# Substitutions in a nanobody against a Fis family regulator

The nanobody covered an almost entirely helical surface of its target, a Fis family transcriptional regulator from Paraburkholderia caballeronis. That surface mixed nonpolar methionine, leucine and phenylalanine side chains with polar glutamines and threonines.

Target sequence: MSRKTRERRPGPARPPRTQGKSLLLPMAQSLAMQVSIDNHLTLEVLRRGAAESFHLASLRQATYFAMLLNAAGYGDARPGLFRETDDAITRCHASSEQTGIWRIDDDAFDLLCEVLTLHDRQLATVPMYGLMDATRKLQKAAQK

Starting nanobody: EVQLVESGGGLVQAGGSLRLSCVASGINLGLTLLAWYRQPPGNERDWVATINVYGTLYADSVKGRFTVSRDNAKNTLYLQMNSLEPEDTATYYCWDLINNIWGQGTLVTVSS

Modelled complex:
Amino acid sequence: MSRKTRERRPGPARPPRTQGKSLLLPMAQSLAMQVSIDNHLTLEVLRRGAAESFHLASLRQATYFAMLLNAAGYGDARPGLFRETDDAITRCHASSEQTGIWRIDDDAFDLLCEVLTLHDRQLATVPMYGLMDATRKLQKAAQK
Amino acid sequence: EVQLVESGGGLVQAGGSLRLSCVASGINLGLTLLAWYRQPPGNERDWVATINVYGTLYADSVKGRFTVSRDNAKNTLYLQMNSLEPEDTATYYCWDLINNIWGQGTLVTVSS
Repeated sequence: MSRKTRERRPGPARPPRTQGKSLLLPMAQSLAMQVSIDNHLTLEVLRRGAAESFHLASLRQATYFAMLLNAAGYGDARPGLFRETDDAITRCHASSEQTGIWRIDDDAFDLLCEVLTLHDRQLATVPMYGLMDATRKLQKAAQK
Repeated sequence: EVQLVESGGGLVQAGGSLRLSCVASGINLGLTLLAWYRQPPGNERDWVATINVYGTLYADSVKGRFTVSRDNAKNTLYLQMNSLEPEDTATYYCWDLINNIWGQGTLVTVSS
């Protein structure tokens, strides 16, 4: 059985939880691959200037998740990587709003490649409880 | 531009079930952090559930009764609400936490 983090003494007739993987295991490899493909395609669309604003926003989400996972001990990011990447995203966002063309520059591309490479390794190794904890932290930050 | 539109609210008796929908446009639902919030009459908004590609989280008050799911082909987020109680009466909102976009809400009234 998965780690018990949740199932309280329920009221009558609660629906059963979907049979899931253990919270101690990483996400399914096929799902990790899909997330990686989606992130790298998003990066390429932004490089080509064929993107929308939400493409850049989704890479910011990936950057924040990678940062939170790294801070929790999953990863070996160099100092400043996430701050530099977030600064680059902010710059590209401002530029894209002025031009109406959503794209990133070469410096942002290189930083995001570095982040996504780290994140791919995280997705392969981080247990589900670590991903859930990072999600909870991000959700709490957004509530403020 | 990102837009979120909730639907499926209505009047339901205690113990009943209801499914809410949140249709997203201008965003890939699988690439963002989405949440359900609710605002009971005369009260502040309360968190209900959060979903992204990595998994789901639920508030303690709804665990085992509410289920979040998504249909990527329809770009739609669902909230299945079972075993409803009068305390679940609220306007339910979906929220894109990354883009800070809220829907307009759908009212759920649970009668005794």

All structures here were predicted, and every verdict on binding came from scoring those models rather than from an experiment. Numbering ran sequentially along each chain, not by an antibody scheme. A script chose the substitutions, all in the nanobody, and each mutant was built on and compared with the incumbent, the best design up to that point.

## Asn28→Tyr

Asn28→Tyr in CDR1 scored below the starting design. The asparagine had only grazed the target's Phe54. An aromatic ring might in principle have stacked there, but the mutant could not be placed on the target with confidence.

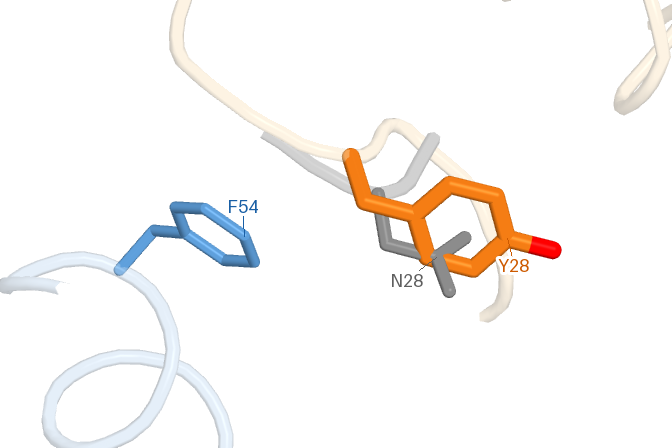
Asn28→Tyr overlaid on the earlier pose near target Phe54, with the old side chain gray, the new one orange and target residues blue. Only one of the repeated predictions is pictured each time, with dashes for its possible hydrogen bonds; the text goes by what most predictions agree on, which may be fewer bonds.

## Asn28→Leu

Asn28→Leu was also inferior by the score. Leucine offered the target's Phe54 a nonpolar neighbor of roughly asparagine's size, yet no reliable pose emerged. The faint original contact did not explain the loss.

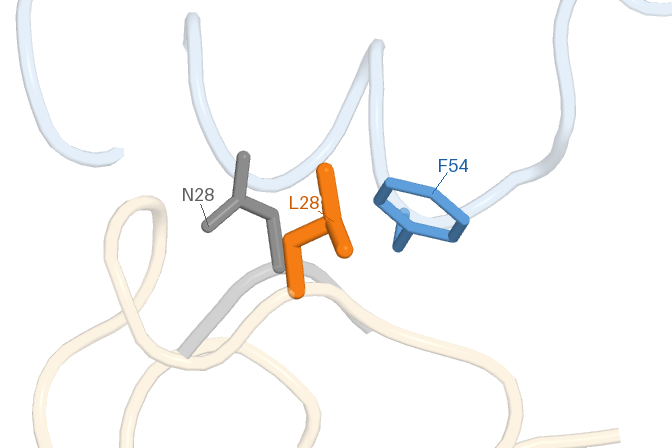
Asn28→Leu overlaid on the earlier pose beside target Phe54.

## Asn52→Gln

In CDR2, Asn52→Gln was predicted to impair binding. Asn52 had hydrogen-bonded to the target's Thr135, whereas the mutant's placement was uncertain. Glutamine carries the same amide one carbon farther out, so this bond may have depended on exact reach.

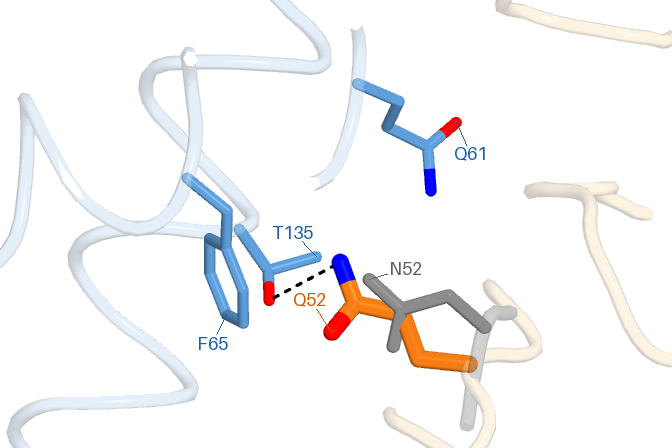
Asn52→Gln with target Gln61, Phe65 and Thr135.

## Ile27→Arg

Ile27→Arg scored about level with the incumbent. This CDR1 position went from brushing the target's Phe54 to packing against it, as arginine's long, flat-tipped side chain can. The closer contact brought no evident advantage, and Ile27 stayed.

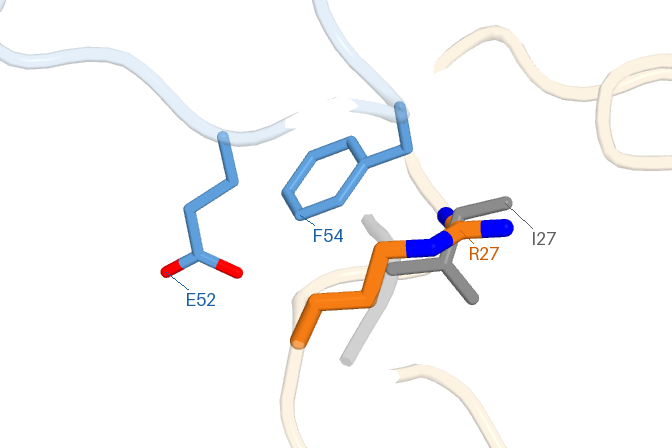
Ile27→Arg near target Glu52 and Phe54, with the old binder overlaid on the new pose.

## Asn28→Asp

Asn28→Asp scored below the incumbent and gave no dependable pose. Aspartate preserved asparagine's shape but placed a negative charge near the target's Phe54. With tyrosine and leucine also disfavored, neither size nor charge alone accounted for the pattern.

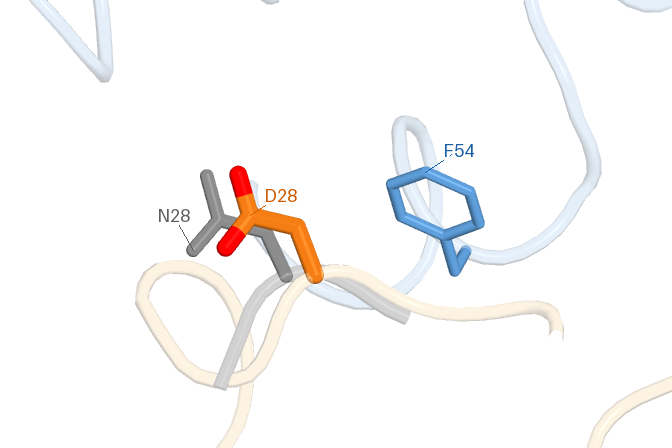
Asn28→Asp overlaid on the earlier pose beside target Phe54.

## Thr50→His

Thr50→His in CDR2 was inferior by the score. Threonine had lightly touched the target's Thr135 and Gln139, and with histidine the complex became uncertain. The ring may have needed more room than was available next to that helix.

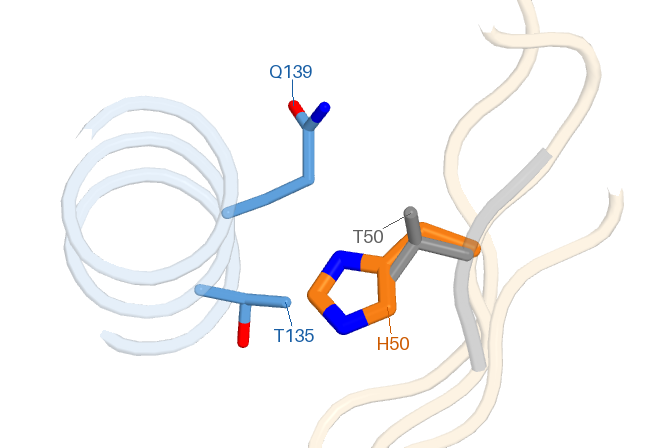
Thr50→His overlaid on the earlier pose near target Thr135 and Gln139.

## Leu33→Ile

Leu33→Ile left predicted binding essentially unchanged. Leu33, in CDR1, had packed on the target's Leu138 and made a backbone hydrogen bond to its Gln61. In a shifted pose, isoleucine packed on target Gln61 and Phe65 instead. The exchange appeared to be an even one, and leucine was retained.

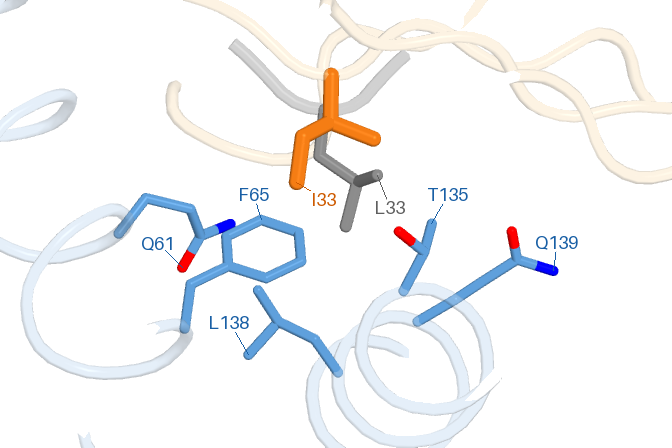
Leu33→Ile among target Gln61, Phe65, Thr135, Leu138 and Gln139.

## Thr32→Leu

Thr32→Leu was predicted to impair binding. This CDR1 threonine had made only glancing contact with the target's Gln61, and the mutant had no trustworthy pose. A larger side chain may have disturbed the neighboring Leu31 and Leu33, whose backbones both bonded to that glutamine.

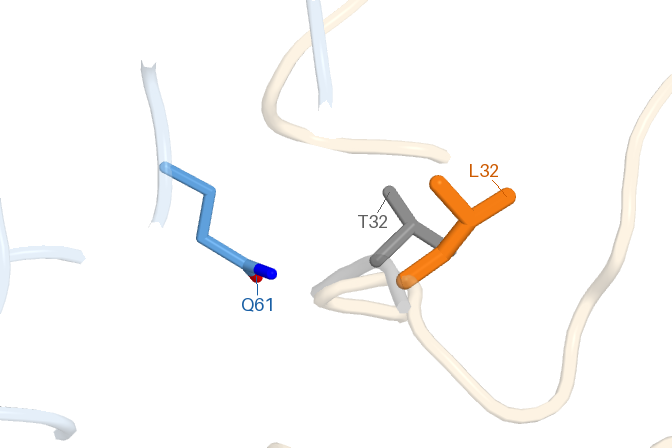
Thr32→Leu overlaid on the earlier pose beside target Gln61.

## Tyr54→Leu

Tyr54→Leu scored far below the incumbent. The CDR2 tyrosine had nestled among the target's Met27, Phe65, His119, Leu123 and Leu131, also hydrogen-bonding to His119. Leucine left the pose unresolved. Although nonpolar like most of this pocket, it probably lacked the reach and broad face needed to fill it.

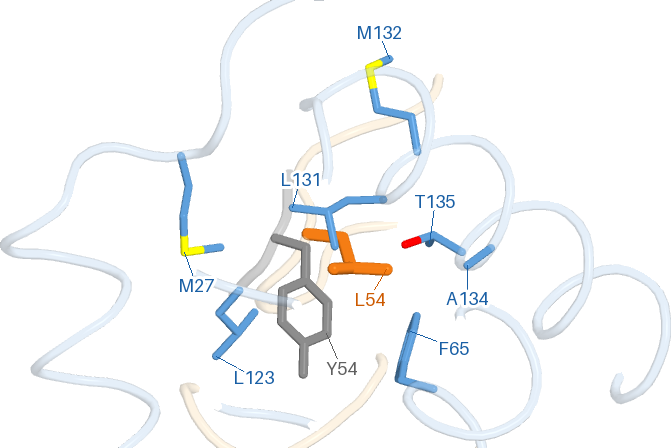
Tyr54→Leu overlaid on the earlier pose among target Met27, Phe65, Leu123, Leu131, Met132, Ala134 and Thr135.

## Val53→Ser

Val53→Ser, also in CDR2, was inferior by the score. Valine had rested against the target's Val35, while the serine mutant could not be confidently positioned. A small hydroxyl side chain was presumably a poor replacement in that hydrophobic pairing.

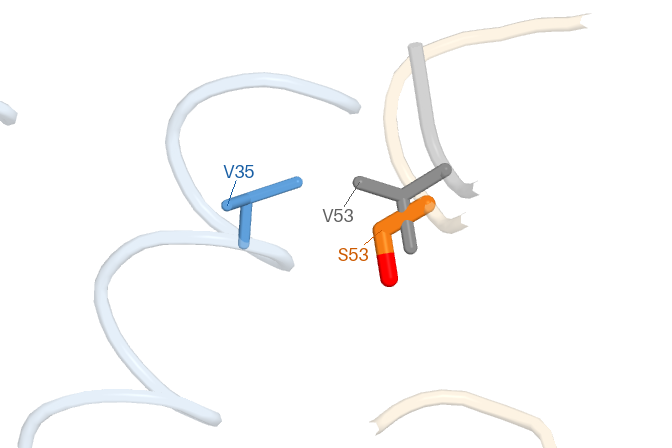
Val53→Ser beside target Val35.

## Thr32→Ala

Thr32→Ala was comparable to the incumbent by the score and was not adopted. Alanine gave up the light touch on the target's Gln61 and made no consistent contact. Together with the leucine result, this suggested that position 32 tolerated trimming better than added bulk.

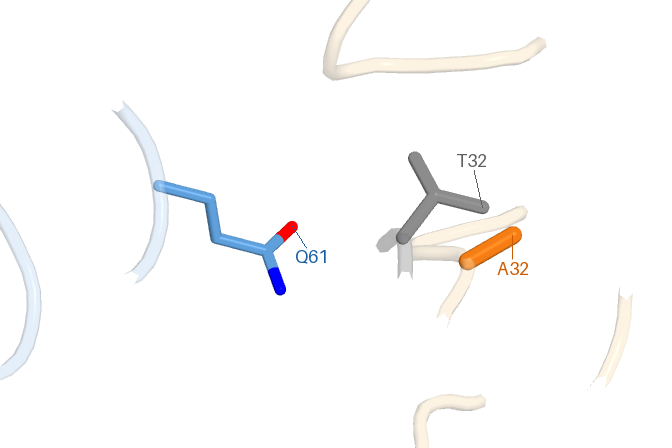
Thr32→Ala beside target Gln61.

## Leu57→Ile

With Leu57→Ile in CDR2, the score hardly moved. Both isomers packed on the target's Met132, Thr135 and Arg136, so the patch seemed indifferent to where the side chain branched. The starting design remained the incumbent.

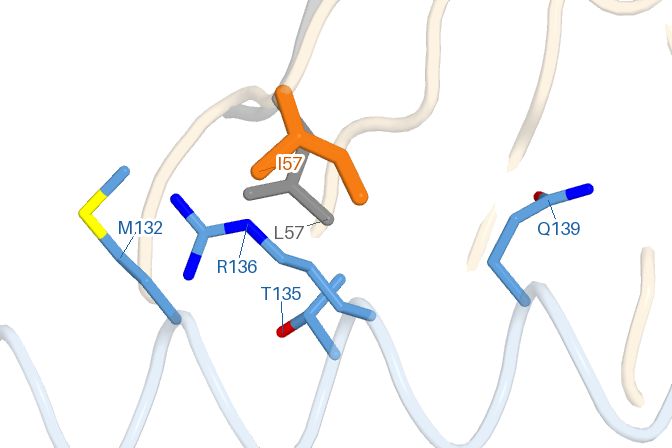
Leu57→Ile with target Met132, Thr135, Arg136 and Gln139.

## Leu97→Tyr

Leu97→Tyr in CDR3 was predicted to improve binding greatly, and this mutant became the incumbent. Leucine had packed on the target's Gln139 and Ala142. Tyrosine kept Ala142 and reached target Gln61 and Leu138, its longer ring apparently bridging two helices.

The pose shifted as well. The nanobody's Leu33 gained packing on target Gln139, and its Ile98 on target Phe54 and Ser58. Meanwhile, nanobody Tyr37 and Tyr54 lost their hydrogen bonds to target Gln143 and His119, respectively, and Val53 left target Val35. The new packing seemed to outweigh those losses.

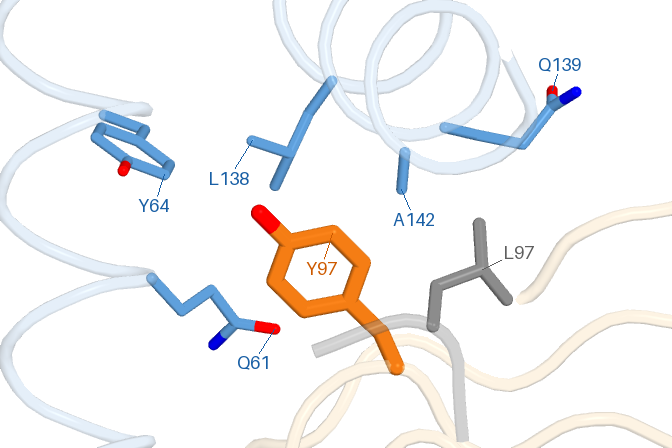
Leu97→Tyr among target Gln61, Tyr64, Leu138, Gln139 and Ala142.

## Tyr54→Met

Made on the Tyr97 incumbent, Tyr54→Met was far inferior by the score. Tyrosine had still packed on the target's Met27, Phe65, Leu123 and Leu131, but methionine yielded no convincing pose. Because the hydrogen bond to target His119 was already absent, the result pointed to the ring itself, which neither a flexible chain nor a branched one had replaced.

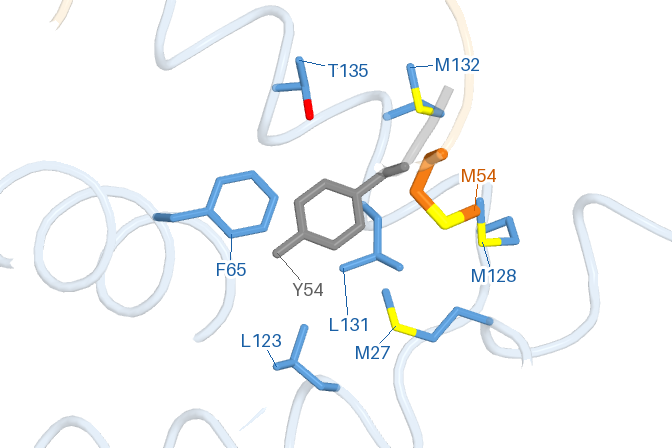
Tyr54→Met overlaid on the earlier pose among target Met27, Phe65, Leu123, Met128, Leu131, Met132 and Thr135.

## Asn28→Thr

Asn28→Thr scored above the incumbent and was carried forward with Tyr97. In this background neither asparagine nor threonine touched the target steadily, although the nanobody's Thr50 gained a hydrogen bond to target Gln139. The benefit was therefore probably indirect, perhaps through the shape of CDR1. A small, neutral, polar residue may have suited the loop, but tyrosine, leucine and aspartate had been tried only before Tyr97 was introduced.

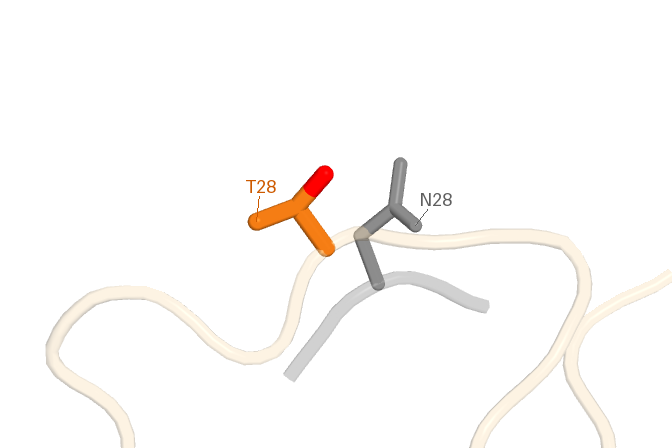
Asn28→Thr, with no target residue close enough to be drawn.

## Asn52→Thr

Asn52→Thr was predicted to impair binding severely. The hydrogen bond to the target's Thr135 dwindled to a faint touch. Nanobody Leu31 and Leu33 both lost their backbone bonds to target Gln61, and Leu31 moved from target Val35 to Phe54. New packing of the nanobody's Tyr54 on target Val35 and His119 did not compensate. Since longer glutamine and shorter threonine both fell behind, asparagine's particular geometry seemed to matter.

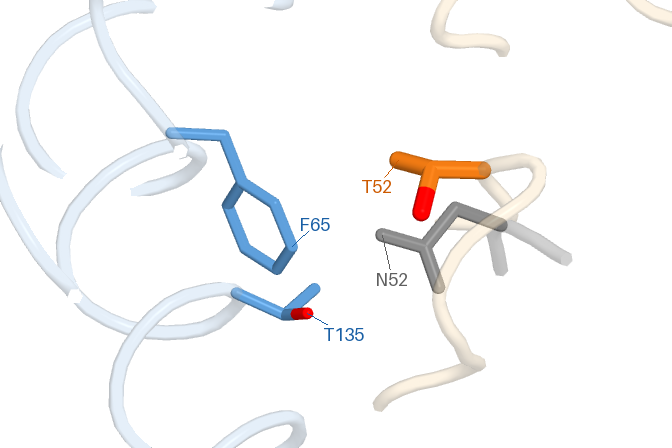
Asn52→Thr with target Phe65 and Thr135.

## Leu57→Phe

Leu57→Phe was superior by the score and became the incumbent. Phenylalanine kept leucine's contacts with the target's Met132 and Thr135, released Arg136, and reached Met128 and Leu131. Its ring probably covered more of this nonpolar patch than leucine or isoleucine could.

As the pose shifted, nanobody Thr28 came to pack on target Phe54, Thr50 packed on target Thr135, and Trp47 switched from target Gln139 to Arg136. The nanobody's Leu31 and Leu33 lost packing on target Val35 and Leu138, respectively.

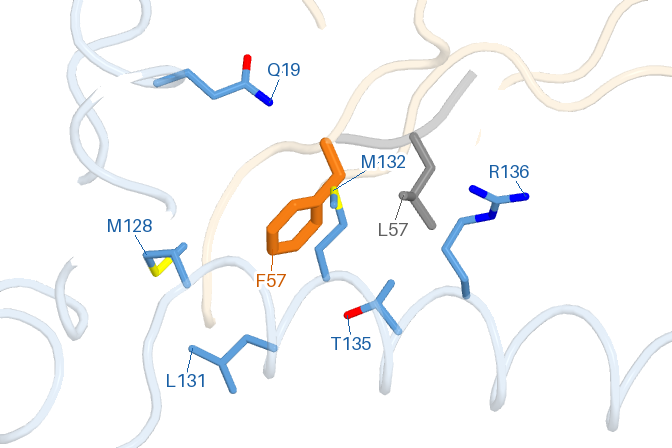
Leu57→Phe among target Gln19, Met128, Leu131, Met132, Thr135 and Arg136.

## The resulting design

The best design combined Asn28→Thr, Leu57→Phe and Leu97→Tyr. It scored far above the starting nanobody, and its interface was predicted with confidence. In this model, nanobody Val53 again packed on target Val35, while Tyr37 and Tyr54 again hydrogen-bonded to target Gln143 and His119.

Final nanobody: EVQLVESGGGLVQAGGSLRLSCVASGITLGLTLLAWYRQPPGNERDWVATINVYGTFYADSVKGRFTVSRDNAKNTLYLQMNSLEPEDTATYYCWDYINNIWGQGTLVTVSS

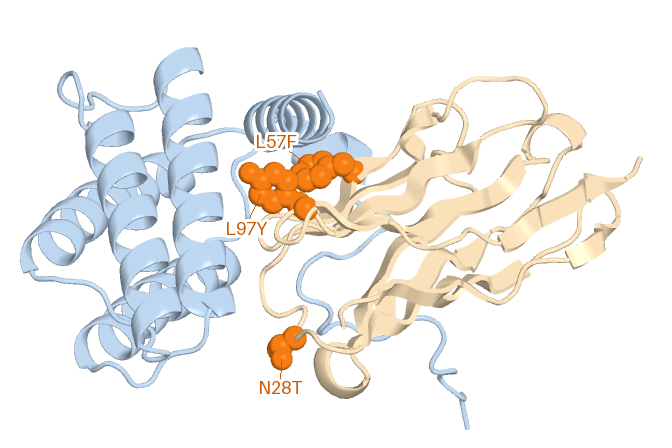
The final complex, with the target pale blue, the nanobody pale orange and the side chains that differ from the start as orange spheres.

## What the predictions favored on this target

The predictions favored aromatic side chains at three nanobody positions. Tyr54 filled the target pocket around Met27, Phe65, His119, Leu123 and Leu131; Phe57 covered the target's Met128, Leu131 and Met132; and Tyr97 spanned its Gln61, Leu138 and Ala142. Nonpolar Val53 was preferred to serine against target Val35.

Compact polar residues complemented this packing, with nanobody Asn52 bonding to target Thr135 and Thr50 to target Gln139. The backbones of Leu31 and Leu33 held target Gln61, and Trp95, Ile98 and several framework aromatics added contacts, though these last were never varied. Threonine was favored at position 28, for reasons that remained uncertain.

The models argued against replacing the ring at nanobody position 54 with an aliphatic chain, changing the reach of Asn52, adding bulk at 32 or 50, and placing tyrosine, leucine or aspartate at 28. Swapping leucine for isoleucine at 33 or 57 offered no predicted gain.